Notebook: replacements in a nanobody against a Copia-like N-terminal domain

The target is the retrotransposon Copia-like N-terminal domain-containing protein from Vitis vinifera.

Target sequence, possibly one domain of the protein: MAFSSSASSNVIFAPPNIGHLVSIKLSDTNYLIWSSQIVLVLKSHDLMGFVDGFEPCPSKSLDGSLNPAYILWNKKDQCVLSWINATLSDKVLASVYGITSAREVWSSLANKFASQSRTRVHHLKRKL

Starting nanobody, numbered sequentially along the chain shown: EVQLVESGGGLVQAGGSLRLSCVASGITFNIYAMAWYRQPPGNERDWVATINDDRSKYADSVKGRFTVSRDNAKNTLYLQMNSLEPEDTATYYCWDYFNDIWGQGTLVTVSS

In silico complex, binder last:
């Protein structure tokens, strides 16, 4: 119960084509620009909670039955996941293949590109 | 690797207050959520409150009584608990969304 979000979320949720709203595919060199475009799309559809942690997954069961809030949550989570995957270059998509939640794919990408930047800076500093 | 350590739990009378702390000993990202959960004796872990650098959100059972806050310079998450009730008795856990890690918990006991 404490994990349930408001049932006022729109249950009629057909994922739009976001290709025209996200103009680039994520590659080794453009994480910040890519992420800013995805965040804009997510905020405009009230879906940011699926990647920033403010839309926690509800209990799958409610009073012994399948929880309708969980079903809606999962549809939105999978929509966000599909949007993220569709904006990845082939190389990046291969590196996150098999991840099944929006949070996990988002955090994996943030770790990968933030770690690459930090590692590259540390490497250069040590060579000096 | 990130580690979370909760503290500040203890025994308190109904109507009293406590402040819990959760110190993170690694990299966390302020734009992502951290949260408090609690596990009453013999029950499942329940969500209590969530915060990031933009907003906070509370379970209905604690709204108006509990306040979550964060000190980014100290990498510490707080839970201020006021007007405590015996039903608030639980082990309280800190959770970091980005790393998907939990602390060890701190016990809060509210006596009638």
């Amino acid at each position: 119960m404490a994990f349930s979000s408001s049932a006022s979320s729109n249950v009629i949720f057909a994922p739009p084509n976001i290709g025209h709203l996200v103009s680039i595919k994520l590659s080794d060199t453009n994480y910040l620009i890519w992420s800013s475009q995805i965040v804009l799309v997510l905020k405009s559809h009230d879906l940011m909670g699926f990647v920033d942690g403010f839309e926690p997954c509800p209990s799958k069961s409610l009073d012994g039955s399948l929880n309708p809030a969980y079903i809606l949550w999962n549809k939105k989570d999978q929509c966000v996941l599909s949007w993220i995957n569709a904006t990845l270059s082939d190389k990046v998509l291969a590196s996150v293949y098999g991840i099944t939640s929006a949070r996990e794919v988002w955090s994996s990408l943030a770790n990968k590109f933030a770690s690459q930047s930090r590692t590259r800076v540390h490497h250069l500093k040590r060579k000096l | 690797e990130v580690q979370l350590v909760e503290s500040g739990g203890g025994l308190v009378q109904a109507g009293g207050s406590l402040r819990l702390s959760c110190v993170a000993s690694g990299i966390t990202f302020n734009i992502y959520a951290m949260a408090w959960y609690r596990q009453p004796p013999g029950n499942e872990r329940d969500w209590v409150a969530t915060i990031n650098d933009d907003r906070s959100k509370y379970a209905d059972s604690v709204k108006g009584r509990f306040t979550v806050s964060r000190d980014n310079a100290k990498n510490t998450l707080y839970l201020q608990m006021n007007s405590l009730e015996p039903e608030d008795t639980a082990t309280y856990y800190c959770w970091d969304y980005f790393n998907d890690i939990w602390g060890q918990g701190t016990l809060v006991t509210v006596s009638s």

Every complex described here was modelled, and every binding outcome was computed from those models; nothing was measured.

Round 1 made three replacements in the third binding loop, CDR3: Y to I at position 97, F to W at position 98 and D to N at position 100. Together they were predicted to bind more weakly, so the incumbent stayed. Y97 had packed on the target's V51, D52, G53 and R103, with side-chain hydrogen bonds to the backbone of F50 and V51. F98 had packed on the target's S107, A110 and N111, and D100 had formed a salt bridge with its R103. The model could not place the variant reliably, so its new contacts are unknown. Asparagine has no charge to offer R103, which may be part of the loss.

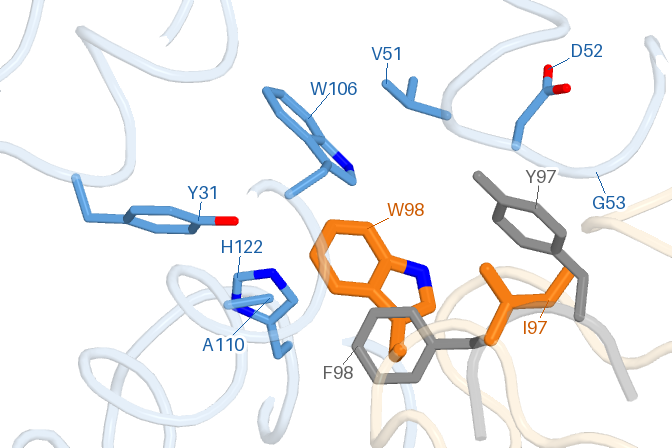
Close-up of Y to I at position 97 and F to W at position 98, old side chains gray, new ones orange, and target residues including V51, D52, W106 and A110 blue. Only one of the repeated predictions is pictured each time, with dashes for its possible hydrogen bonds; the text counts only contacts that most of the models share.

Round 2 tested S to T at position 56, in CDR2, with Y to Q at position 97. The pair was strongly disfavored by the calculation, and the incumbent was kept. S56 had only grazed the target's F54, whereas Y97 held the broad contact described above. No trustworthy placement came back for the variant. Glutamine can still form hydrogen bonds but has no aromatic ring, which is a plausible reason for the drop, though the two changes were not separated.

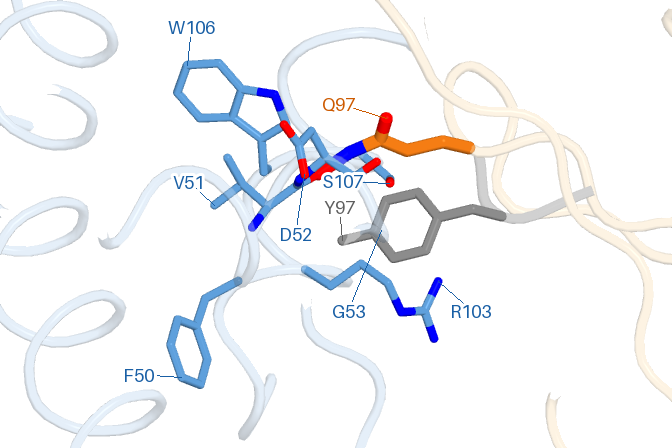
Close-up of Y to Q at position 97, with the target's F50, V51, D52, G53 and R103 among the residues drawn.

Round 3 combined N to R at position 52, R to L at position 55 and F to Q at position 98. Predicted binding was greatly reduced, and the incumbent stood. In CDR2, N52 and R55 had both packed on the target's F54, and R55 had also formed a salt bridge with its D52. F98 had rested on S107, A110 and N111 of the target. The variant's pose was too uncertain to read. Leucine cannot pair with the charge on D52, and glutamine gives up F98's ring; either could have contributed.

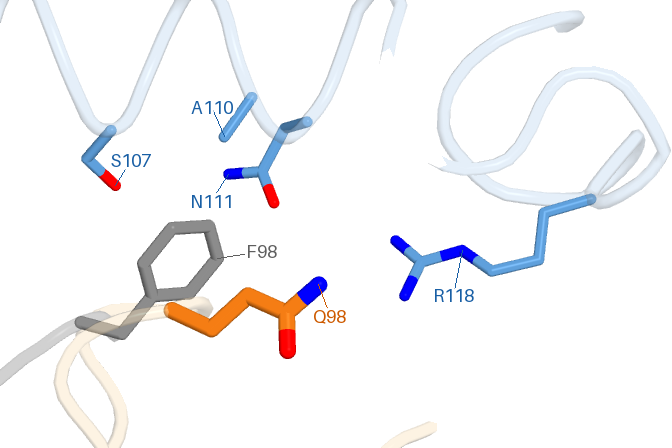
Close-up of F to Q at position 98, with the target's S107, A110, N111 and R118.

Round 4 changed F to Y at position 29, in CDR1, and Y to F at position 97. This pair was predicted to bind far more tightly, and it became the new incumbent. Position 29 had no steady target contact before or after. F97 kept the packing on the target's V51, D52, G53 and R103 but lost both hydrogen bonds to the backbone of F50 and V51. Elsewhere, the side chain of N52 gained a hydrogen bond to the backbone of the target's D52, while A33 lost its backbone pairing with that residue. One inference is that burying the tyrosine hydroxyl cost more than its hydrogen bonds returned.

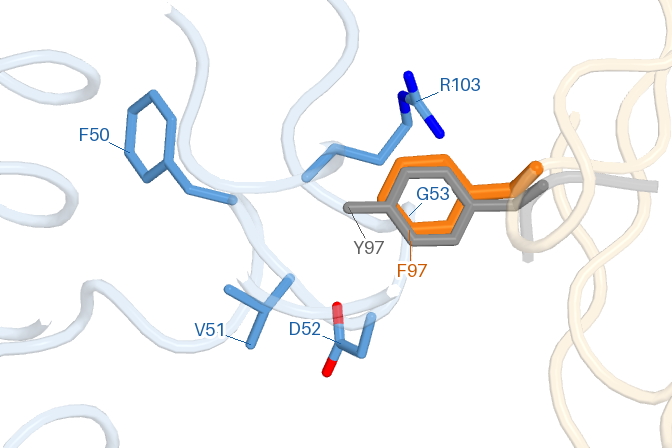
Close-up of Y to F at position 97, with the target's F50, V51, D52, G53 and R103.

Round 5 carried Y to I at position 29, R to S at position 55 and F to Y at position 97, the last restoring the starting residue. The set was predicted to be severely damaging, and the incumbent remained. R55 had been packing on the target's F54, and F97 on V51, D52, G53 and R103. The variant gave no dependable pose. Serine is much shorter than arginine and probably covers F54 less well, but the return of the hydroxyl at 97 may matter just as much.

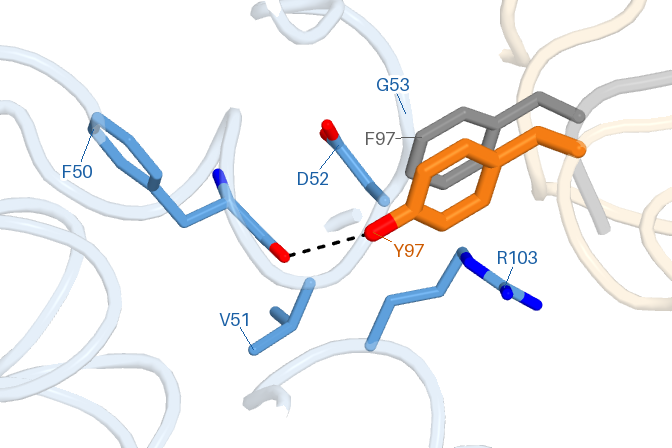
Close-up of F to Y at position 97, with the target's F50, V51, D52, G53 and R103.

Round 6 brought M to T at position 34, S to T at position 56 and F to W at position 97. The calculation favored the trio, a plain gain, and it became the incumbent. Position 34 made no steady contact either way, and T56 grazed the target's F54 just as S56 had. W97 packed on the same four residues as F97: V51, D52, G53 and R103. Y32 gained packing on V51 and D52 and a hydrogen bond to W106 of the target, while N52 lost its bond to the backbone of D52. Tryptophan's larger aromatic surface is a reasonable explanation, but not an isolated one.

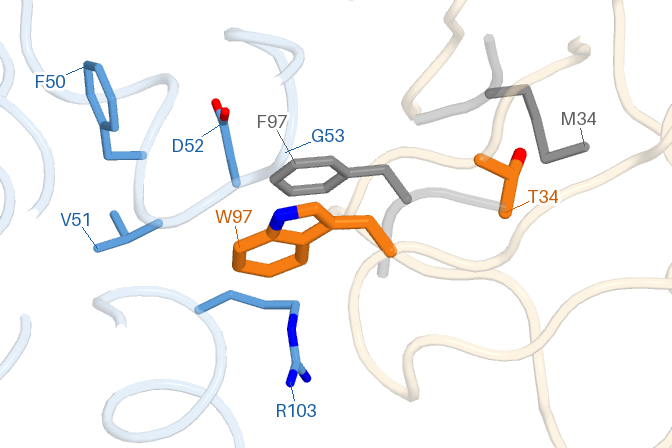
Close-up of F to W at position 97 and M to T at position 34, with the target's F50, V51, D52, G53 and R103.

Round 7 paired Y to N at position 32, in CDR1, with W to L at position 97. It was predicted to diminish binding heavily, and the incumbent held. Y32 had packed on the target's V51, D52 and W106 and hydrogen-bonded to W106; N32 had no steady contact. L97 kept only G53 and R103, adding a hydrogen bond from its own backbone to R103. The binder shifted in the model, and A33 lost its backbone pairing with the target's D52. Two aromatic rings were lost at once, which likely left the surface around V51 and D52 poorly covered.

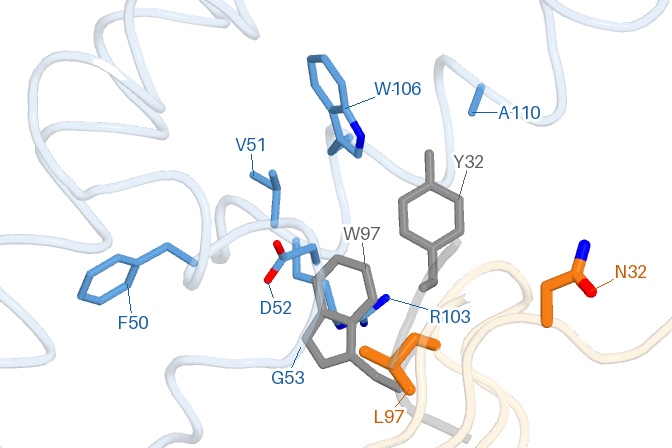
Close-up of W to L at position 97 and Y to N at position 32, with the target's V51, D52, G53, R103 and W106 among the residues drawn.

Round 8 tried I to L at position 31, T to N at position 50 and T to F at position 56. Predicted binding fell sharply, and the incumbent was retained. T50 had packed on the target's F54; I31 had only brushed D52, and T56 only F54. The new complex could not be modelled with confidence. Asparagine is more polar than threonine and may suit the F54 ring less well, but three changes together leave the cause open.

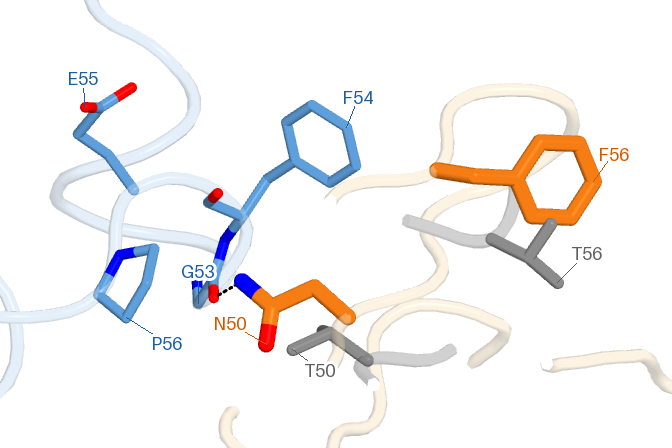
Close-up of T to N at position 50 and T to F at position 56, with the target's G53, F54, E55 and P56.

Round 9 took D to E at position 53 and W to Y at position 97. The result was a much weaker predicted binder, so the incumbent continued. Position 53 had no steady contact in either version. Y97 hydrogen-bonded to the backbone of the target's V51 and packed on V51, D52, R103, W106 and S107, but no longer on G53. Y32 lost its contacts with V51 and D52 and its hydrogen bond to W106. K57 gained a salt bridge with the target's E55, evidently without making up the difference. The tyrosine seems to have taken space near W106 that Y32 had used.

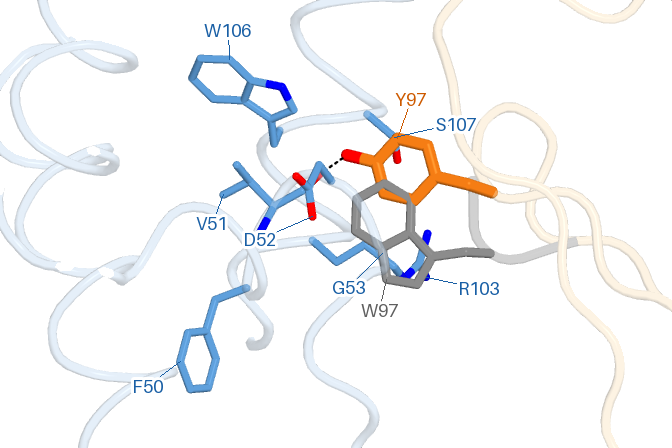
Close-up of W to Y at position 97, with the target's V51, D52, R103, W106 and S107 among the residues drawn.

Round 10 replaced A with T at position 33 and T with F at position 56. The combination was strongly disfavored, leaving the incumbent in place. A33 had paired backbone to backbone with the target's D52 and packed on G53, while T56 sat at the edge of F54. The model did not settle on a credible pose. Threonine is bulkier than alanine and may crowd this close contact; the phenylalanine at 56 could also be responsible.

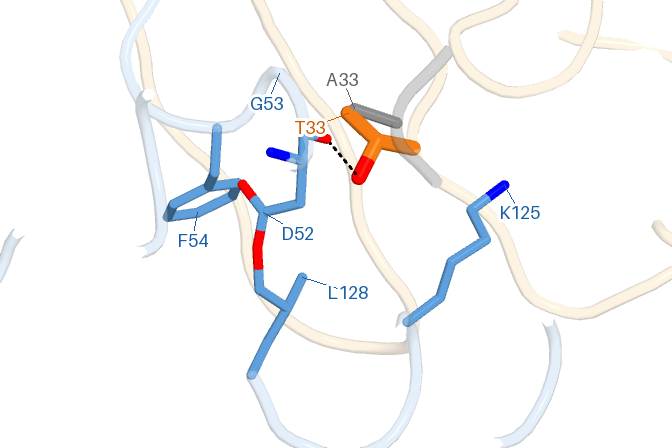
Close-up of A to T at position 33, with the target's D52, G53, F54, K125 and L128.

Round 11 put A for F at position 98 and S for D at position 100. Predicted binding dropped by a large margin, and the incumbent stayed. F98 had packed on the target's S107, A110 and N111 while its backbone hydrogen-bonded to R103; D100 had packed on R103 and formed a salt bridge with it. The variant's own pose was unreliable. Alanine removes the ring and serine removes the negative charge, so both anchors were probably weakened.

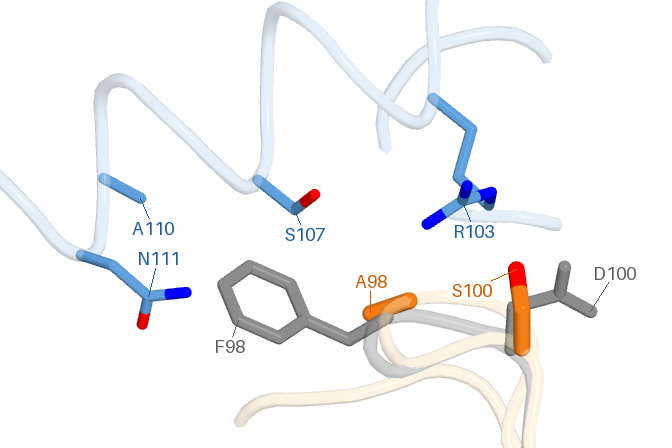
Close-up of F to A at position 98 and D to S at position 100, the variant laid onto the earlier design's pose, with the target's R103, S107, A110 and N111.

Round 12 set L at both position 32, from Y, and position 98, from F. The pair was predicted to be highly damaging, and the incumbent was unchanged. Y32 had supplied packing on V51, D52 and W106 of the target plus a hydrogen bond to W106, and F98 had covered S107, A110 and N111. No firm pose emerged to show what the leucines did. Leucine is greasy but not aromatic, which suggests that oiliness alone did not replace the two rings.

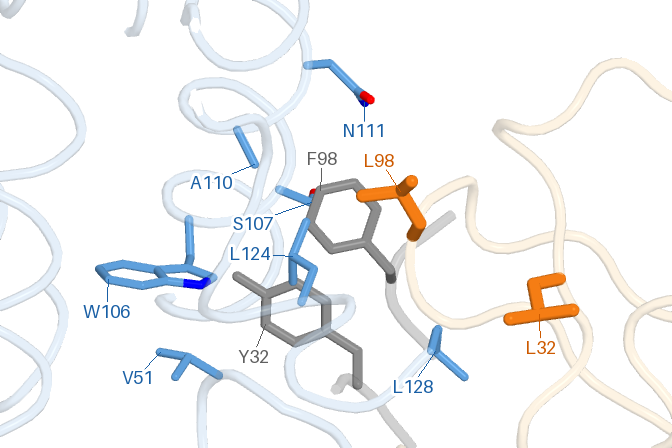
Close-up of F to L at position 98 and Y to L at position 32, with the target's V51, W106, S107, A110 and N111 among the residues drawn.

Round 13 joined I to D at position 31, Y to T at position 32 and F to Y at position 98. The calculation marked it far below the incumbent, which carried on. Neither D31 nor T32 kept a steady contact. Y98 packed on the target's S107 and N111 and hydrogen-bonded to N111, both side chain and backbone, but lost A110 and the backbone bond to R103. A33 also lost its pairing with D52. New hydrogen bonds from E44 and R45 to the target's S61 and S59 did not rescue the prediction. Losing the aromatic contact at 32 is a likely contributor.

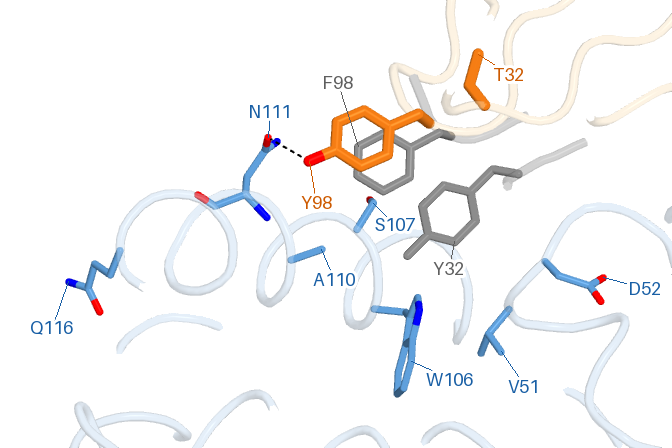
Close-up of F to Y at position 98 and Y to T at position 32, with the target's V51, D52, W106, S107 and N111 among the residues drawn.

Round 14 exchanged Y for L at position 29 and N for L at position 52. Predicted binding was improved, clearly though not hugely, and this became the incumbent. Position 29 again had no steady contact. N52 had packed on the target's F54; L52 packed on both F54 and D52. K57 gained a salt bridge with the target's E55, while Y32 lost its packing on V51. A nonpolar side chain probably suits the F54 ring better than an amide does.

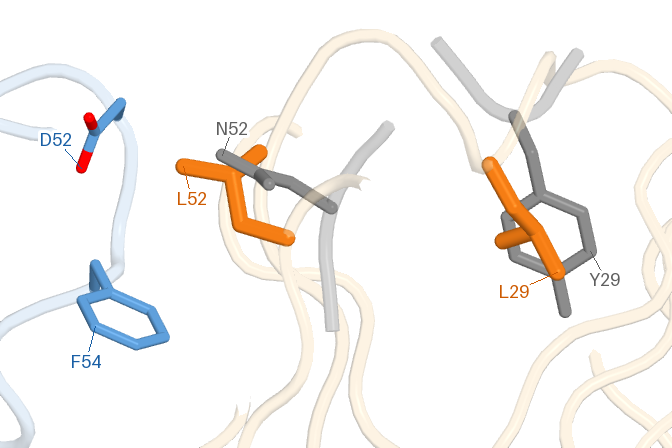
Close-up of N to L at position 52 and Y to L at position 29, with the target's D52 and F54.

Round 15 placed Y for R at position 55 and Q for F at position 98. It was predicted to bind much more weakly, and the incumbent survived. Y55 still packed on the target's F54, as R55 had. Q98 lost the packing on S107, A110 and N111, and its backbone now hydrogen-bonded to S107 instead of R103. Since the contact at 55 persisted, the missing ring at 98 is the likelier weakness.

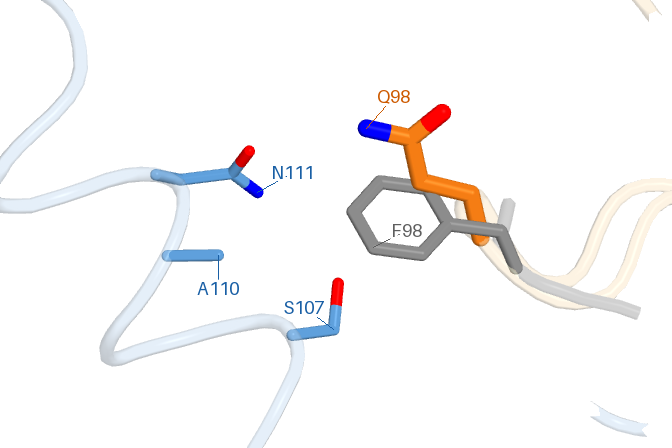
Close-up of F to Q at position 98, with the target's S107, A110 and N111.

Round 16 switched W to I at position 97 and N to D at position 99. Binding was predicted to suffer badly, and the incumbent was kept. W97 had by now spread across the target's F50, V51, D52, G53 and R103, whereas N99 only skimmed R103. The variant had no pose worth interpreting. Isoleucine is smaller and not aromatic, so it probably leaves much of that surface uncovered.

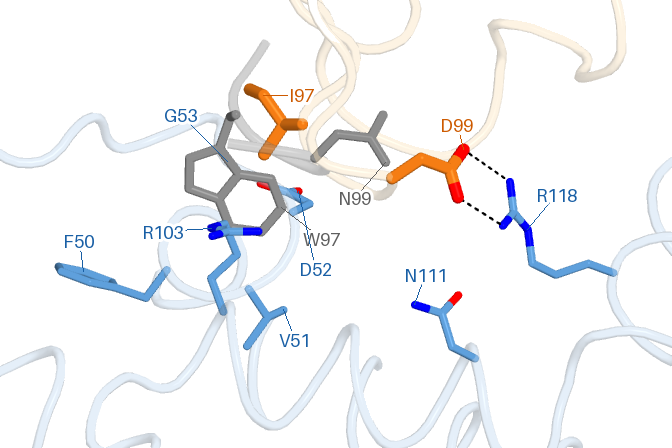
Close-up of W to I at position 97 and N to D at position 99, with the target's F50, V51, D52, G53 and R103 among the residues drawn.

Round 17 introduced R for Y at position 32 and I for L at position 52. The calculation strongly disfavored them, and the incumbent held its place. Y32 had packed on the target's D52 and W106, with a hydrogen bond to W106; L52 had packed on D52 and F54. The modelled pose was again unreliable. Isoleucine and leucine are close relatives, so the exchange of a ring for a charged chain at 32 looks the more suspect.

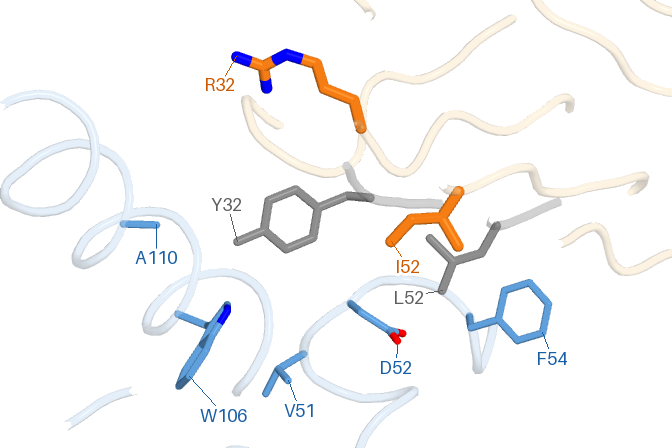
Close-up of L to I at position 52 and Y to R at position 32, with the target's V51, D52, F54, W106 and A110.

Round 18 changed W to F at position 97 and F to Q at position 98. Predicted binding was far lower, and the incumbent was not displaced. F97 kept V51, D52, G53 and R103 of the target but lost F50. Q98 kept its backbone hydrogen bond to R103 but none of the packing on S107, A110 and N111. Keeping that backbone bond was evidently not enough, and the lost ring contact at 98 is a probable cause.

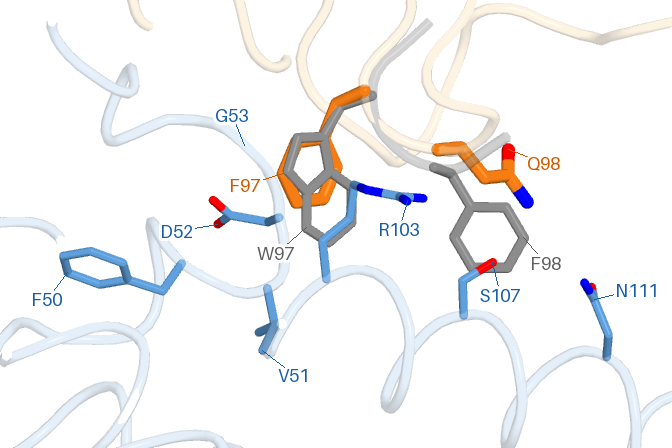
Close-up of W to F at position 97 and F to Q at position 98, with the target's F50, V51, D52, R103 and S107 among the residues drawn.

The overall best was therefore the design from round 14, predicted to bind far more tightly than the start. It differs by F to L at 29, M to T at 34, N to L at 52, S to T at 56 and Y to W at 97.

Best design: EVQLVESGGGLVQAGGSLRLSCVASGITLNIYATAWYRQPPGNERDWVATILDDRTKYADSVKGRFTVSRDNAKNTLYLQMNSLEPEDTATYYCWDWFNDIWGQGTLVTVSS

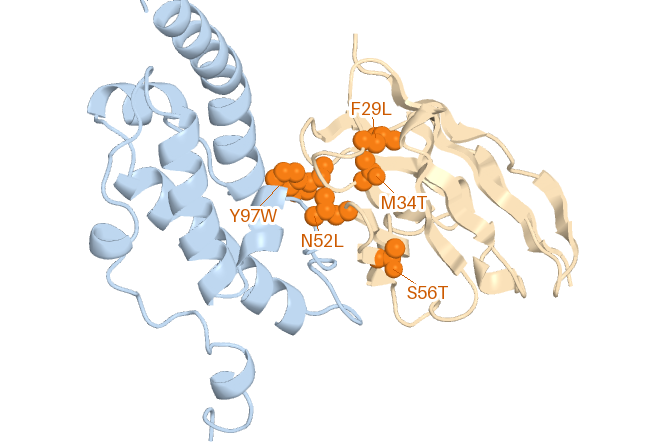
The whole final complex, target pale blue and binder pale orange, with the side chains that differ from the start as orange spheres.

What the predictions favor for this target is an aromatic, well-filled CDR3 and CDR1 surface beside a mostly nonpolar CDR2 patch. Position 97 faces the target's F50 to G53 stretch and R103, and wants a broad aromatic side chain: F and then W arrived with gains, while I, L, Q and a return to Y all came with losses. Position 98 should stay F, against S107, A110 and N111; W, Y, L, A and Q each appeared only in weaker sets. Position 32 should stay Y, for W106 and D52, since N, L, T and R all accompanied large losses. Position 100 should keep its negative charge for R103.

Around the target's F54, L at 52 is favored over N, with T50, R55 and K57 kept beside it; K57 also reaches E55, though it was never varied. Position 33 is best left as a small A next to D52 and G53. F at 56 is best avoided, having appeared only in losing sets, while T there was compatible with a gain. Positions 29 and 34 had no steady contact, so their part in the gains is unexplained. Because every round changed at least two residues, these are preferences drawn from patterns, and single replacements would be needed to confirm each one.